# Designing a minibinder for a Maribacter VOC domain protein

The target is a VOC domain-containing protein from Maribacter, and the sequence shown may be one domain of it.

Target sequence: MIAWFEIPVADMERAQKFYKSILDVSITVNNFGEFVMGLFPDKQTVGQANGALVLHEQFVPSLTDGFLVYLACEDAAKVLDKVEKAGGQIIQPKTEIGEGHGFMGILKDTEGNRIAVHSNS

The starting design is a helical minibinder of 71 residues.

Starting sequence: SQVEMLKVAPKFFLKRLKARLARKAPRKGKQFQKKLNEFLAELPKMESEKEVKALASKYSREMMKIYRAAQ

The two are predicted to dock like this:
Amino acid sequence: MIAWFEIPVADMERAQKFYKSILDVSITVNNFGEFVMGLFPDKQTVGQANGALVLHEQFVPSLTDGFLVYLACEDAAKVLDKVEKAGGQIIQPKTEIGEGHGFMGILKDTEGNRIAVHSNS
Amino acid sequence: SQVEMLKVAPKFFLKRLKARLARKAPRKGKQFQKKLNEFLAELPKMESEKEVKALASKYSREMMKIYRAAQ
């Protein structure tokens, strides 16, 4: 399973504010000198990944390249409803996956990344 | 714990940079890996957030010198 995910950012303060707003979480910013990380809350459940926002010259935001990260939430619609006010864009609204797999949606964050969300209801 | 999370995050990031460098410049990749190994040997000895950040700052500075020299 995924042990760790990283979301590249161009502006750490802007990205921190965005994700705090849409996910209602605290992100702890840590400066490691050559790179900066904003840590998402620690999860104790096996099989759920932890991750960070990463500010570094070699880690560039993208709308189209790479794999798509699905962030877990209680209700994809509640997250997506906050996206535009927080400075992002809704790419795909809350959509039922089918066959009891819950719901998903896709957003563009303030940094230019394509990010998905998933909820069971 | 928060100290343990601070130890985990730099490991993943620096190992990703090593993998990228090894593909582009194998000799520089080996130099980078040597510094990374030194960092990984010292990291478990750190007991506070301040110590972890200072160690990561010192080693990332040295490692980025190697990385930039390969560009």
């Amino acid at each position: 399973m995924i042990a760790w995910f990283e979301i590249p950012v161009a502006d750490m303060e802007r990205a921190q504010k965005f994700y705090k707003s849409i996910l209602d979480v605290s992100i702890t910013v840590n400066n490691f000198g050559e790179f900066v990380m904003g840590l998402f809350p620690d999860k104790q459940t096996v099989g759920q990944a932890n991750g960070a926002l990463v500010l570094h010259e070699q880690f560039v935001p993208s709308l189209t390249d790479g794999f798509l990260v699905y962030l877990a939430c209680e209700d994809a619609a509640k997250v997506l409803d906050k996206v535009e006010k927080a400075g992002g864009q809704i790419i795909q609204p809350k959509t039922e996956i089918g066959e009891g797999h819950g719901f998903m949606g896709i957003l563009k964050d303030t940094e230019g990344n394509r990010i998905a969300v998933h909820s069971n209801s | 714990s928060q100290v343990e999370m601070l130890k985990v995050a730099p490991k993943f990031f620096l190992k990703r940079l090593k993998a990228r460098l090894a593909r582009k410049a194998p000799r520089k990749g080996k130099q980078f890996q040597k510094k990374l190994n030194e960092f990984l040997a010292e990291l478990p000895k750190m007991e506070s957030e301040k110590e972890v950040k200072a160690l990561a700052s010192k080693y990332s500075r040295e490692m980025m010198k190697i990385y930039r020299a390969a560009q």

The site spans strands and loops. The target's strands supply E6, N30, N31, M37, L39 and V54, while its loops supply W4, F32 to F35, G47 to A49 and H56 to F59.

All structures here are computed, and every statement about binding rests on a prediction of the interface, not on a measurement. Each step makes substitutions in the parent sequence, the best design so far. Target residues are always identified as such, and all others belong to the binder.

## The binder's helices

Step 1. The model cannot place the starting design on the target with confidence, so M5 in helix 1 has no known partner. What does M5R do?

Prediction: Computed binding stays about level, and the parent sequence is kept. Exchanging a nonpolar side chain for a positive one leaves the placement unresolved.

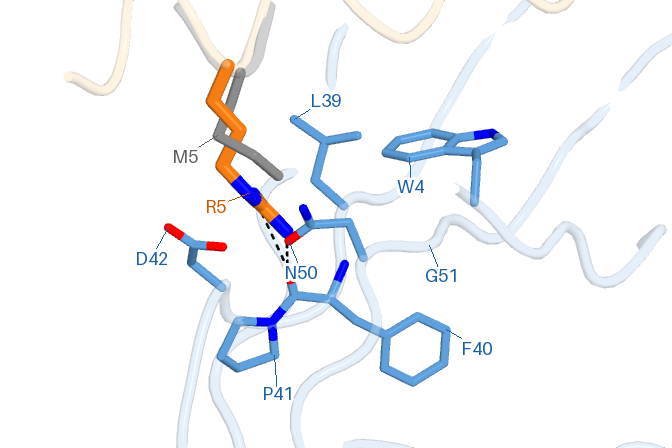
M5R is shown with the old side chain in gray, the new one in orange, and target residues including W4, L39 and D42 in blue. Only one of the repeated predictions is pictured each time, with dashes for its possible hydrogen bonds; a bond that most other predictions lack is treated as absent in the text.

Step 2. S57 in helix 3 also has no assignable contacts. What follows from S57V, which replaces a small polar side chain with a branched nonpolar one?

Prediction: The design is about as likely to bind, by the model, so S57 stays. No reliable complex emerges.

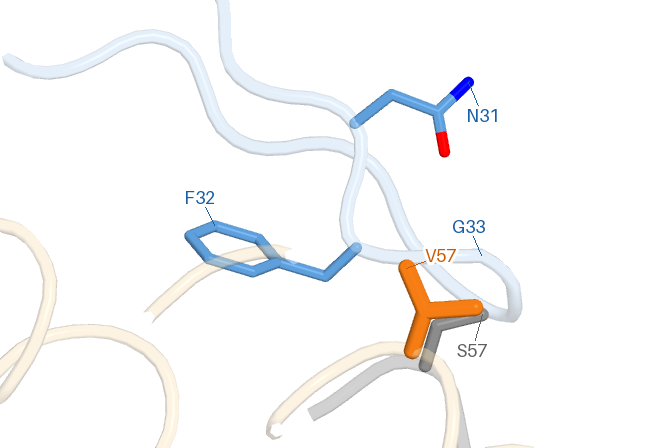
S57V is shown beside the target's N31, F32 and G33.

Step 3. What happens with L14N and R20N in helix 1 plus R61E in helix 3, none of which replaces a residue with a known partner?

Prediction: Computed binding goes down, and the set is dropped. There are no dependable contacts to explain this, though asparagine is a poor helix former and may weaken helix 1.

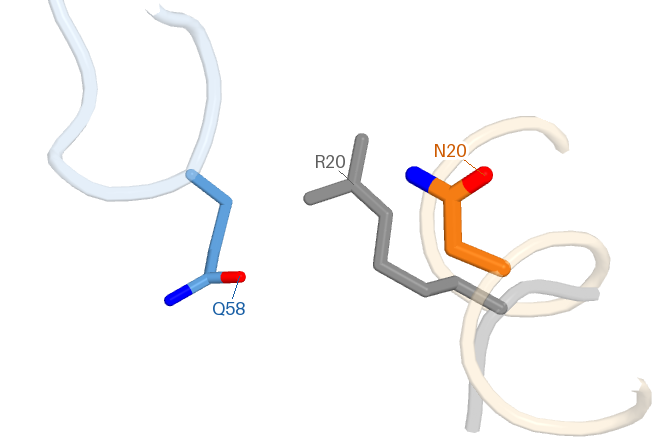
R20N appears with the target's Q58.

Step 4. Q2, L6 and L14 lie in helix 1, with no established contacts. How do Q2E, L6T and L14W fare together?

Prediction: The model finds this design less likely to bind, and the parent sequence stands. Placement remains uncertain. Both variants that replace L14 fare worse, but neither isolates it.

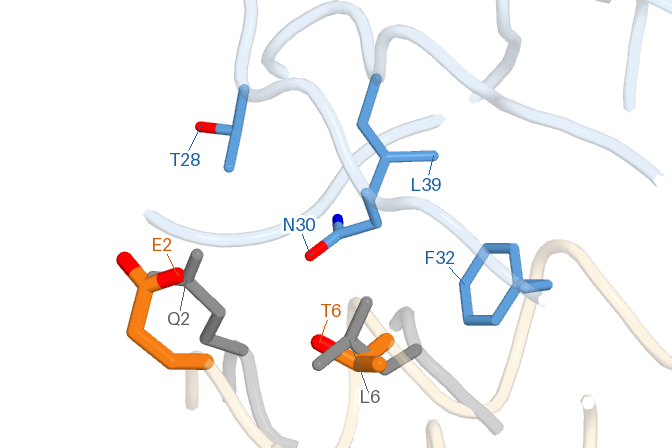
L6T and Q2E are shown with the target's T28, N30, F32 and L39.

Step 5. G29 in helix 2 has no known target partner. What does G29A change?

Prediction: Computed binding hardly moves, and G29 is retained. Alanine generally suits a helix better than glycine, but the binder still has no settled position.

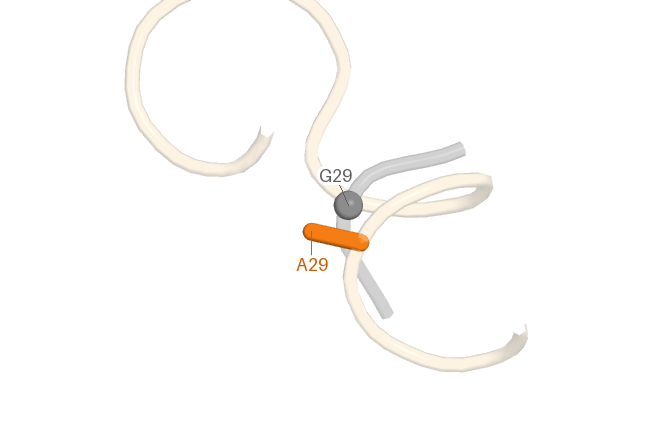
G29A is shown with no target residue near enough to draw.

## Around the target's W4 and F35

Step 6. F12 in helix 1 has no defined contacts. What is the effect of F12H?

Prediction: Computed binding goes up, and F12H enters the parent sequence. The binder now has a defined position, with H12 against the target's W4. A smaller, more polar ring may suit the surroundings of that tryptophan better than phenylalanine does.

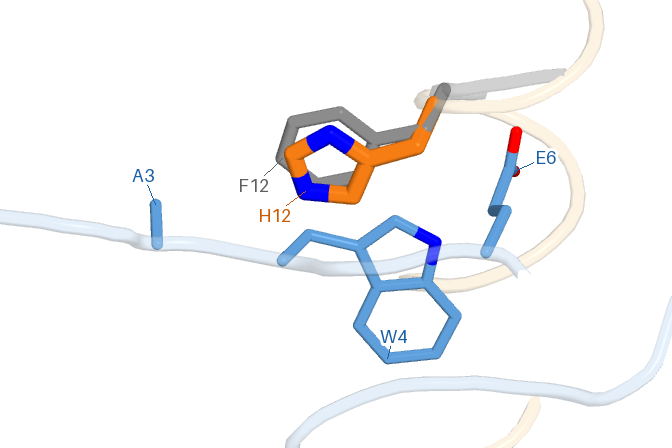
F12H is shown near the target's A3, W4 and E6.

Step 7. V8 in helix 1 touches the target's W4. In helix 3, K53 hydrogen-bonds to the target's N30 and rests against its N30 and F32, while S60 meets its E34 and F35. What do V8W, K53S and S60F do?

Prediction: Computed binding falls sharply, and all three are discarded. The complex is no longer well defined. The large new rings may crowd the interface, and serine may not reach the lysine's partners, but these effects cannot be separated.

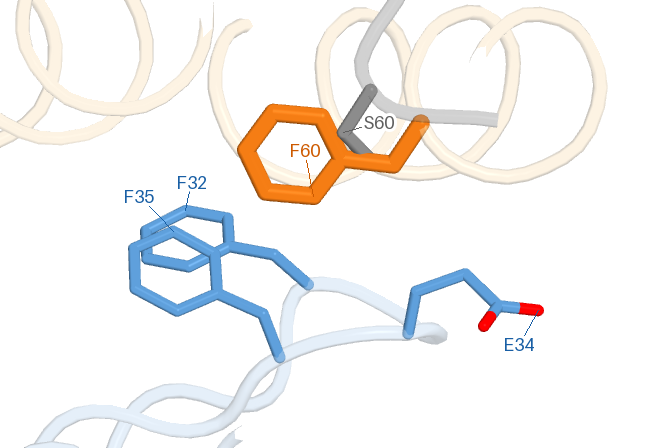
S60F appears beside the target's F32, E34 and F35.

Step 8. F13 in helix 1 sits among the target's F35, M37, V54, H56 and F59. In helix 3, R61 grazes the target's E34, and Y67 touches and hydrogen-bonds to its Q58. What comes of F13R, R61K and Y67S?

Prediction: By the model, the design is far less likely to bind, so the parent sequence is unchanged. Its placement becomes unreliable. Putting a charge into the largely nonpolar pocket around position 13 is a plausible cause, though losing Y67 may also matter.

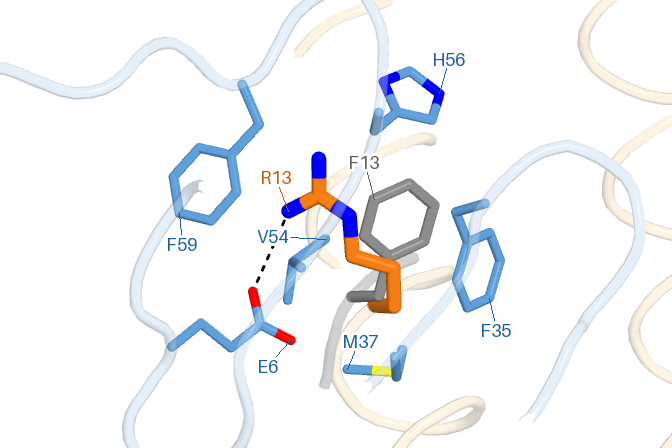
F13R is shown among the target's F35, M37, V54, H56 and F59.

## A binder loop and position 13

Step 9. K28 lies in a loop and makes no consistent contact with the target. What does K28M do?

Prediction: Computed binding rises sharply, and K28M is carried forward. M28 has no regular partner either, but the interface shifts. R16, R20 and L21 gain contact with the target's E6, F59 and Q58, respectively, while K53 leaves the target's N30 and A56 leaves its F32. Direct contacts do not explain the gain; the loop may influence how the helices sit.

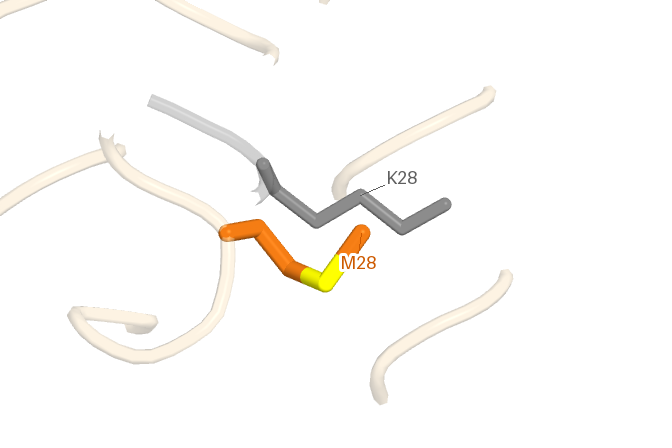
K28M is shown without target residues, as none lies close enough.

Step 10. F13 still lies against the target's F35, M37, V54, H56 and F59. How does F13V fare?

Prediction: A large drop in computed binding leaves F13 in place. The model can no longer position the binder reliably. Valine is nonpolar but probably too short to fill the pocket.

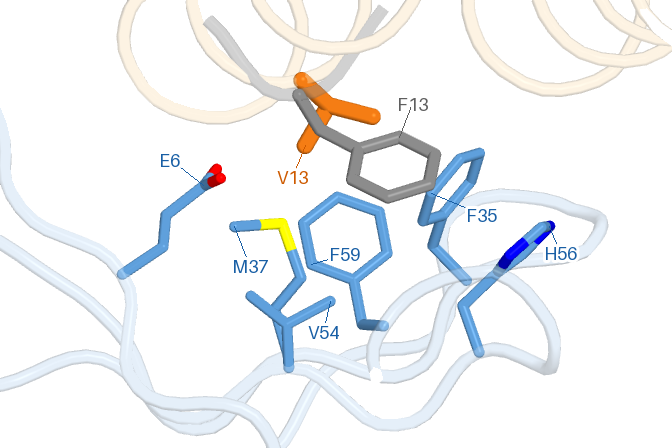
F13V appears with the target's F35, M37, V54, H56 and F59.

Step 11. With F13 in that same pocket, what about F13L?

Prediction: Computed binding goes down, though less than with valine, and F13 stays. L13 loses the target's H56 but keeps the other pocket contacts. Elsewhere, R20, K53 and A56 pick up the target's Q58, N30 and F32, respectively. Leucine seems to supply some of the needed bulk without the reach of a flat ring.

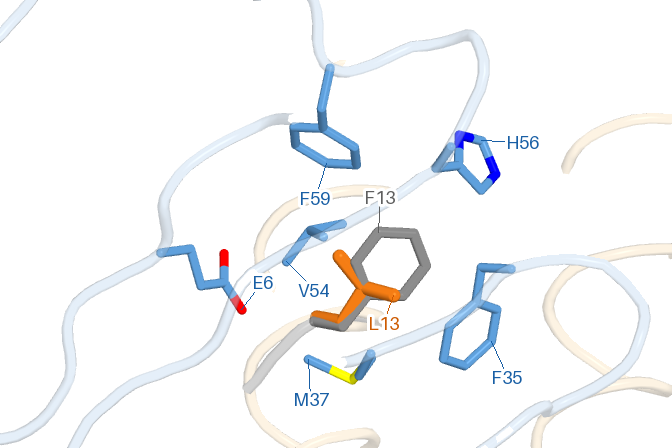
F13L is shown amid the target's F35, M37, V54, H56 and F59.

Step 12. F13 occupies the pocket, K24 in helix 1 hydrogen-bonds to the target's Q58, and S57 hydrogen-bonds to the target backbone at F32 and E34. What follows from F13Y, K24R and S57N?

Prediction: Binding becomes much less likely, by the model, and none is adopted. No dependable complex remains. Tyrosine's hydroxyl may fit the pocket poorly, or the other substitutions may disturb the hydrogen bonds.

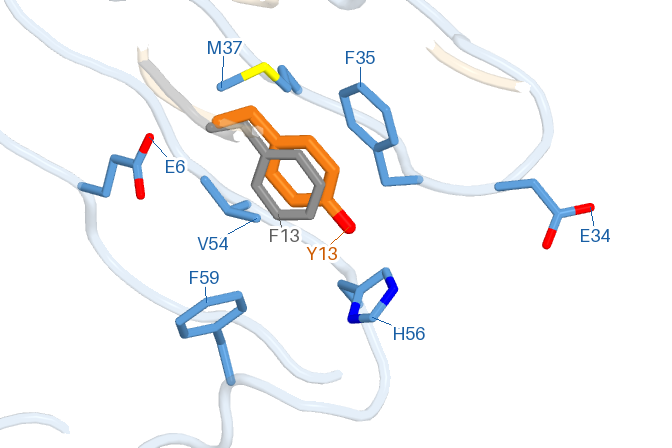
F13Y, laid onto the earlier design's pose, is shown with the target's F35, M37, V54, H56 and F59.

## Charged side chains and position 9

Step 13. R61 now rests against the target's E34 and forms a salt bridge with it. What does R61Y do?

Prediction: Computed binding is essentially unchanged, and R61 remains. Y61 still touches the target's E34 without pairing charges, which suggests that the salt bridge is dispensable.

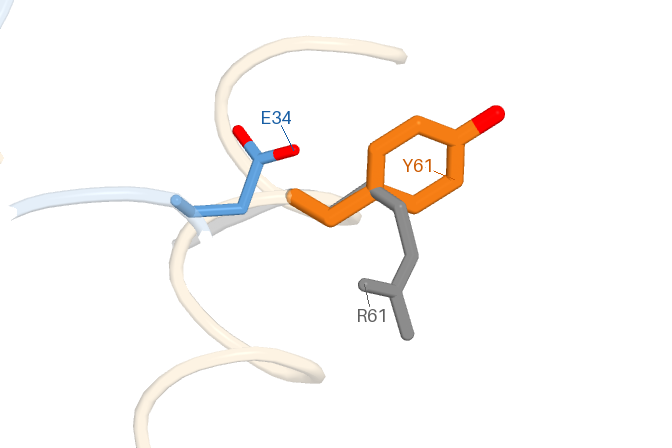
R61Y is shown next to the target's E34.

Step 14. A9 in helix 1 nestles against the target's W4 and M37. R20 touches the target's F59 and hydrogen-bonds to its Q58 backbone, while K53 meets its F32. What happens with A9R, R20M and K53F?

Prediction: Computed binding drops steeply, and the parent sequence is kept. The binder loses its defined position. Arginine may not fit where alanine sat, and methionine cannot replace the hydrogen bond from R20, but no single cause is isolated.

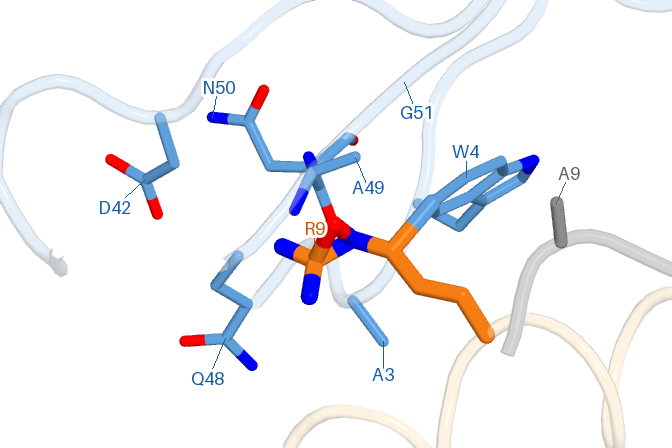
A9R appears with target residues including W4, D42, Q48 and A49.

Step 15. R68 in helix 3 forms a salt bridge with the target's E57. What does the charge reversal R68E do?

Prediction: The model rates binding about equally likely, so R68 stays. E68 puts a negative charge near the target's E57, and L17 loses contact with the target's H56. Water may screen the charges enough that neither attraction nor repulsion matters much.

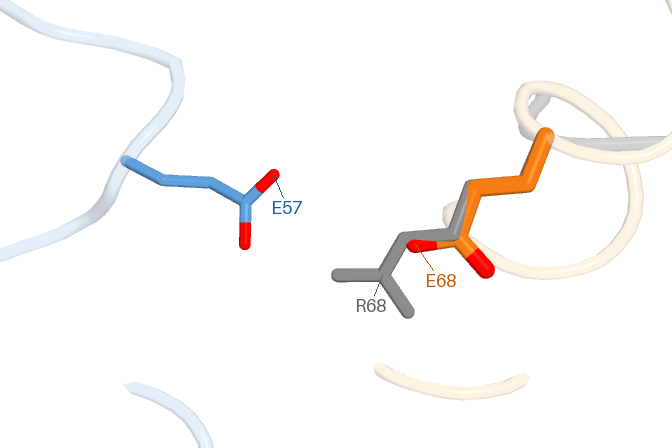
R68E is shown beside the target's E57.

## Around the target's F32 to F35 loop

Step 16. R20 contacts the target's F59 and Q58 backbone. S57 hydrogen-bonds to the target backbone at F32 and E34, and S60 touches the target's F35. What do R20K, S57D and S60V do together?

Prediction: Computed binding goes up, and all three join the parent sequence. K20 lies along the target's Q58 and F59, and V60 meets its E34 and F35. D57 touches the target's F32 and G33 and keeps the backbone hydrogen bond to its E34, although their negative charges are close. K53 regains the target's N30, while P10 loses the target's F35 and L17 its H56. Valine's added nonpolar surface may help, but the gain belongs to the set.

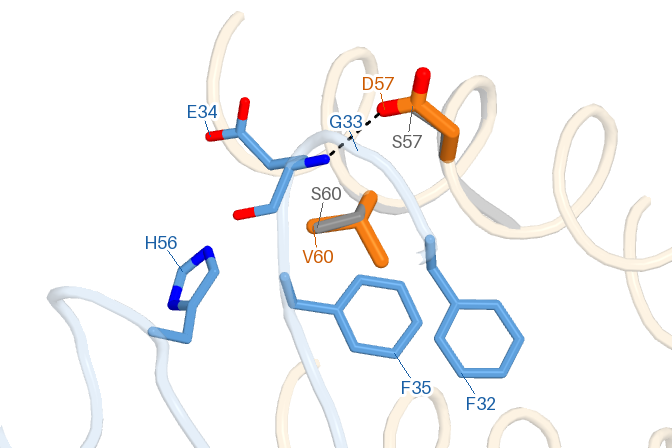
S57D and S60V are shown with the target's F32, G33, E34, F35 and H56.

Step 17. In helix 1, P10 touches the target's F32, and R16 lies against its E6 and F59, forming a salt bridge with the former. D57 sits against the target's F32 and G33, near its acidic E34. What comes of P10A, R16S and D57S?

Prediction: The design is more likely to bind, by the model, and becomes the parent sequence. A10 only brushes the target's F32 and M37. S16 hydrogen-bonds to the target's E6 and touches its F59. S57 again hydrogen-bonds to the target backbone at both F32 and E34, and M5 gains the target's L39 and A49. Removing proline may steady helix 1, and restoring serine may relieve repulsion, though neither is tested alone.

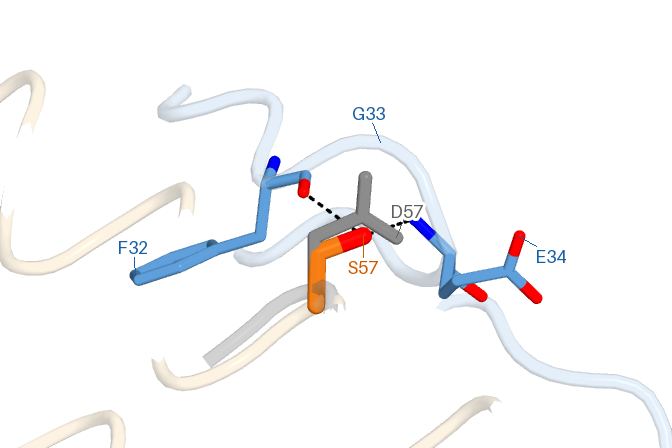
D57S appears beside the target's F32, G33 and E34.

Step 18. K50 in helix 3 has no persistent target partner. What does K50E do?

Prediction: Computed binding holds roughly steady, and K50 is kept. E50 also makes no lasting contact, which probably explains why its charge matters little.

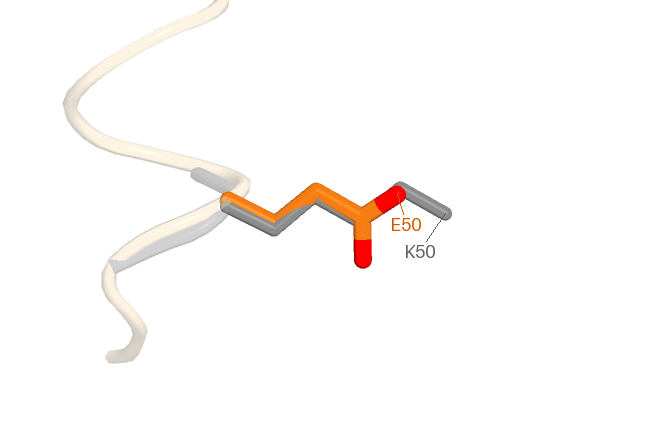
K50E is shown with no target residue within drawing range.

## The whole interface

The best design comes from step 17 and is far more likely to bind than the start, by the model. It carries P10A, F12H, R16S, R20K, K28M and S60V, with serine restored at position 57, and its interface is predicted with confidence.

Final sequence: SQVEMLKVAAKHFLKSLKAKLARKAPRMGKQFQKKLNEFLAELPKMESEKEVKALASKYVREMMKIYRAAQ

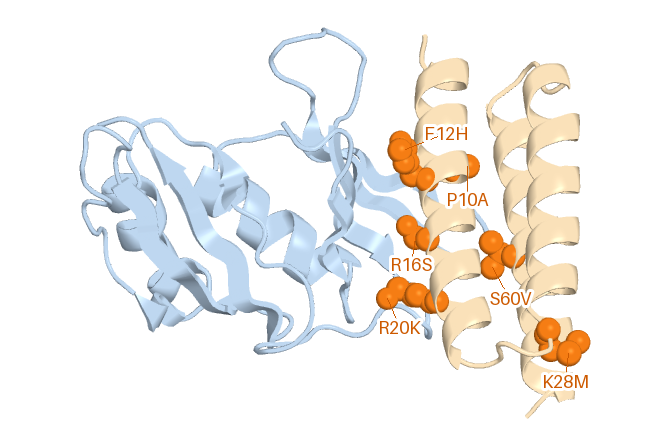
The final complex shows the target in pale blue, the binder in pale orange, and side chains that differ from the start as orange spheres.

The predictions favor an interface carried by helices 1 and 3. On helix 1, the clearest preferences are phenylalanine at 13, among the target's F35, M37, V54, H56 and F59, and histidine over phenylalanine at 12, beside its W4. Further along, L17, K20, L21 and K24 gather around the target's Q58. Methionine at loop position 28 is strongly favored over lysine, for reasons direct contacts do not reveal.

Grouped substitutions give less certain support to alanine at 9 and 10, serine at 16 to hydrogen-bond with the target's E6, serine at 57 for the target's loop backbone, and a compact valine at 60 against its F35. The salt bridges from R61 and R68 each appear dispensable.

Above all, the predictions argue against shrinking F13. They also suggest avoiding charged or hydroxyl-bearing side chains at 13 and bulky ones at 8, 9 and 60, although those were only tried alongside other substitutions.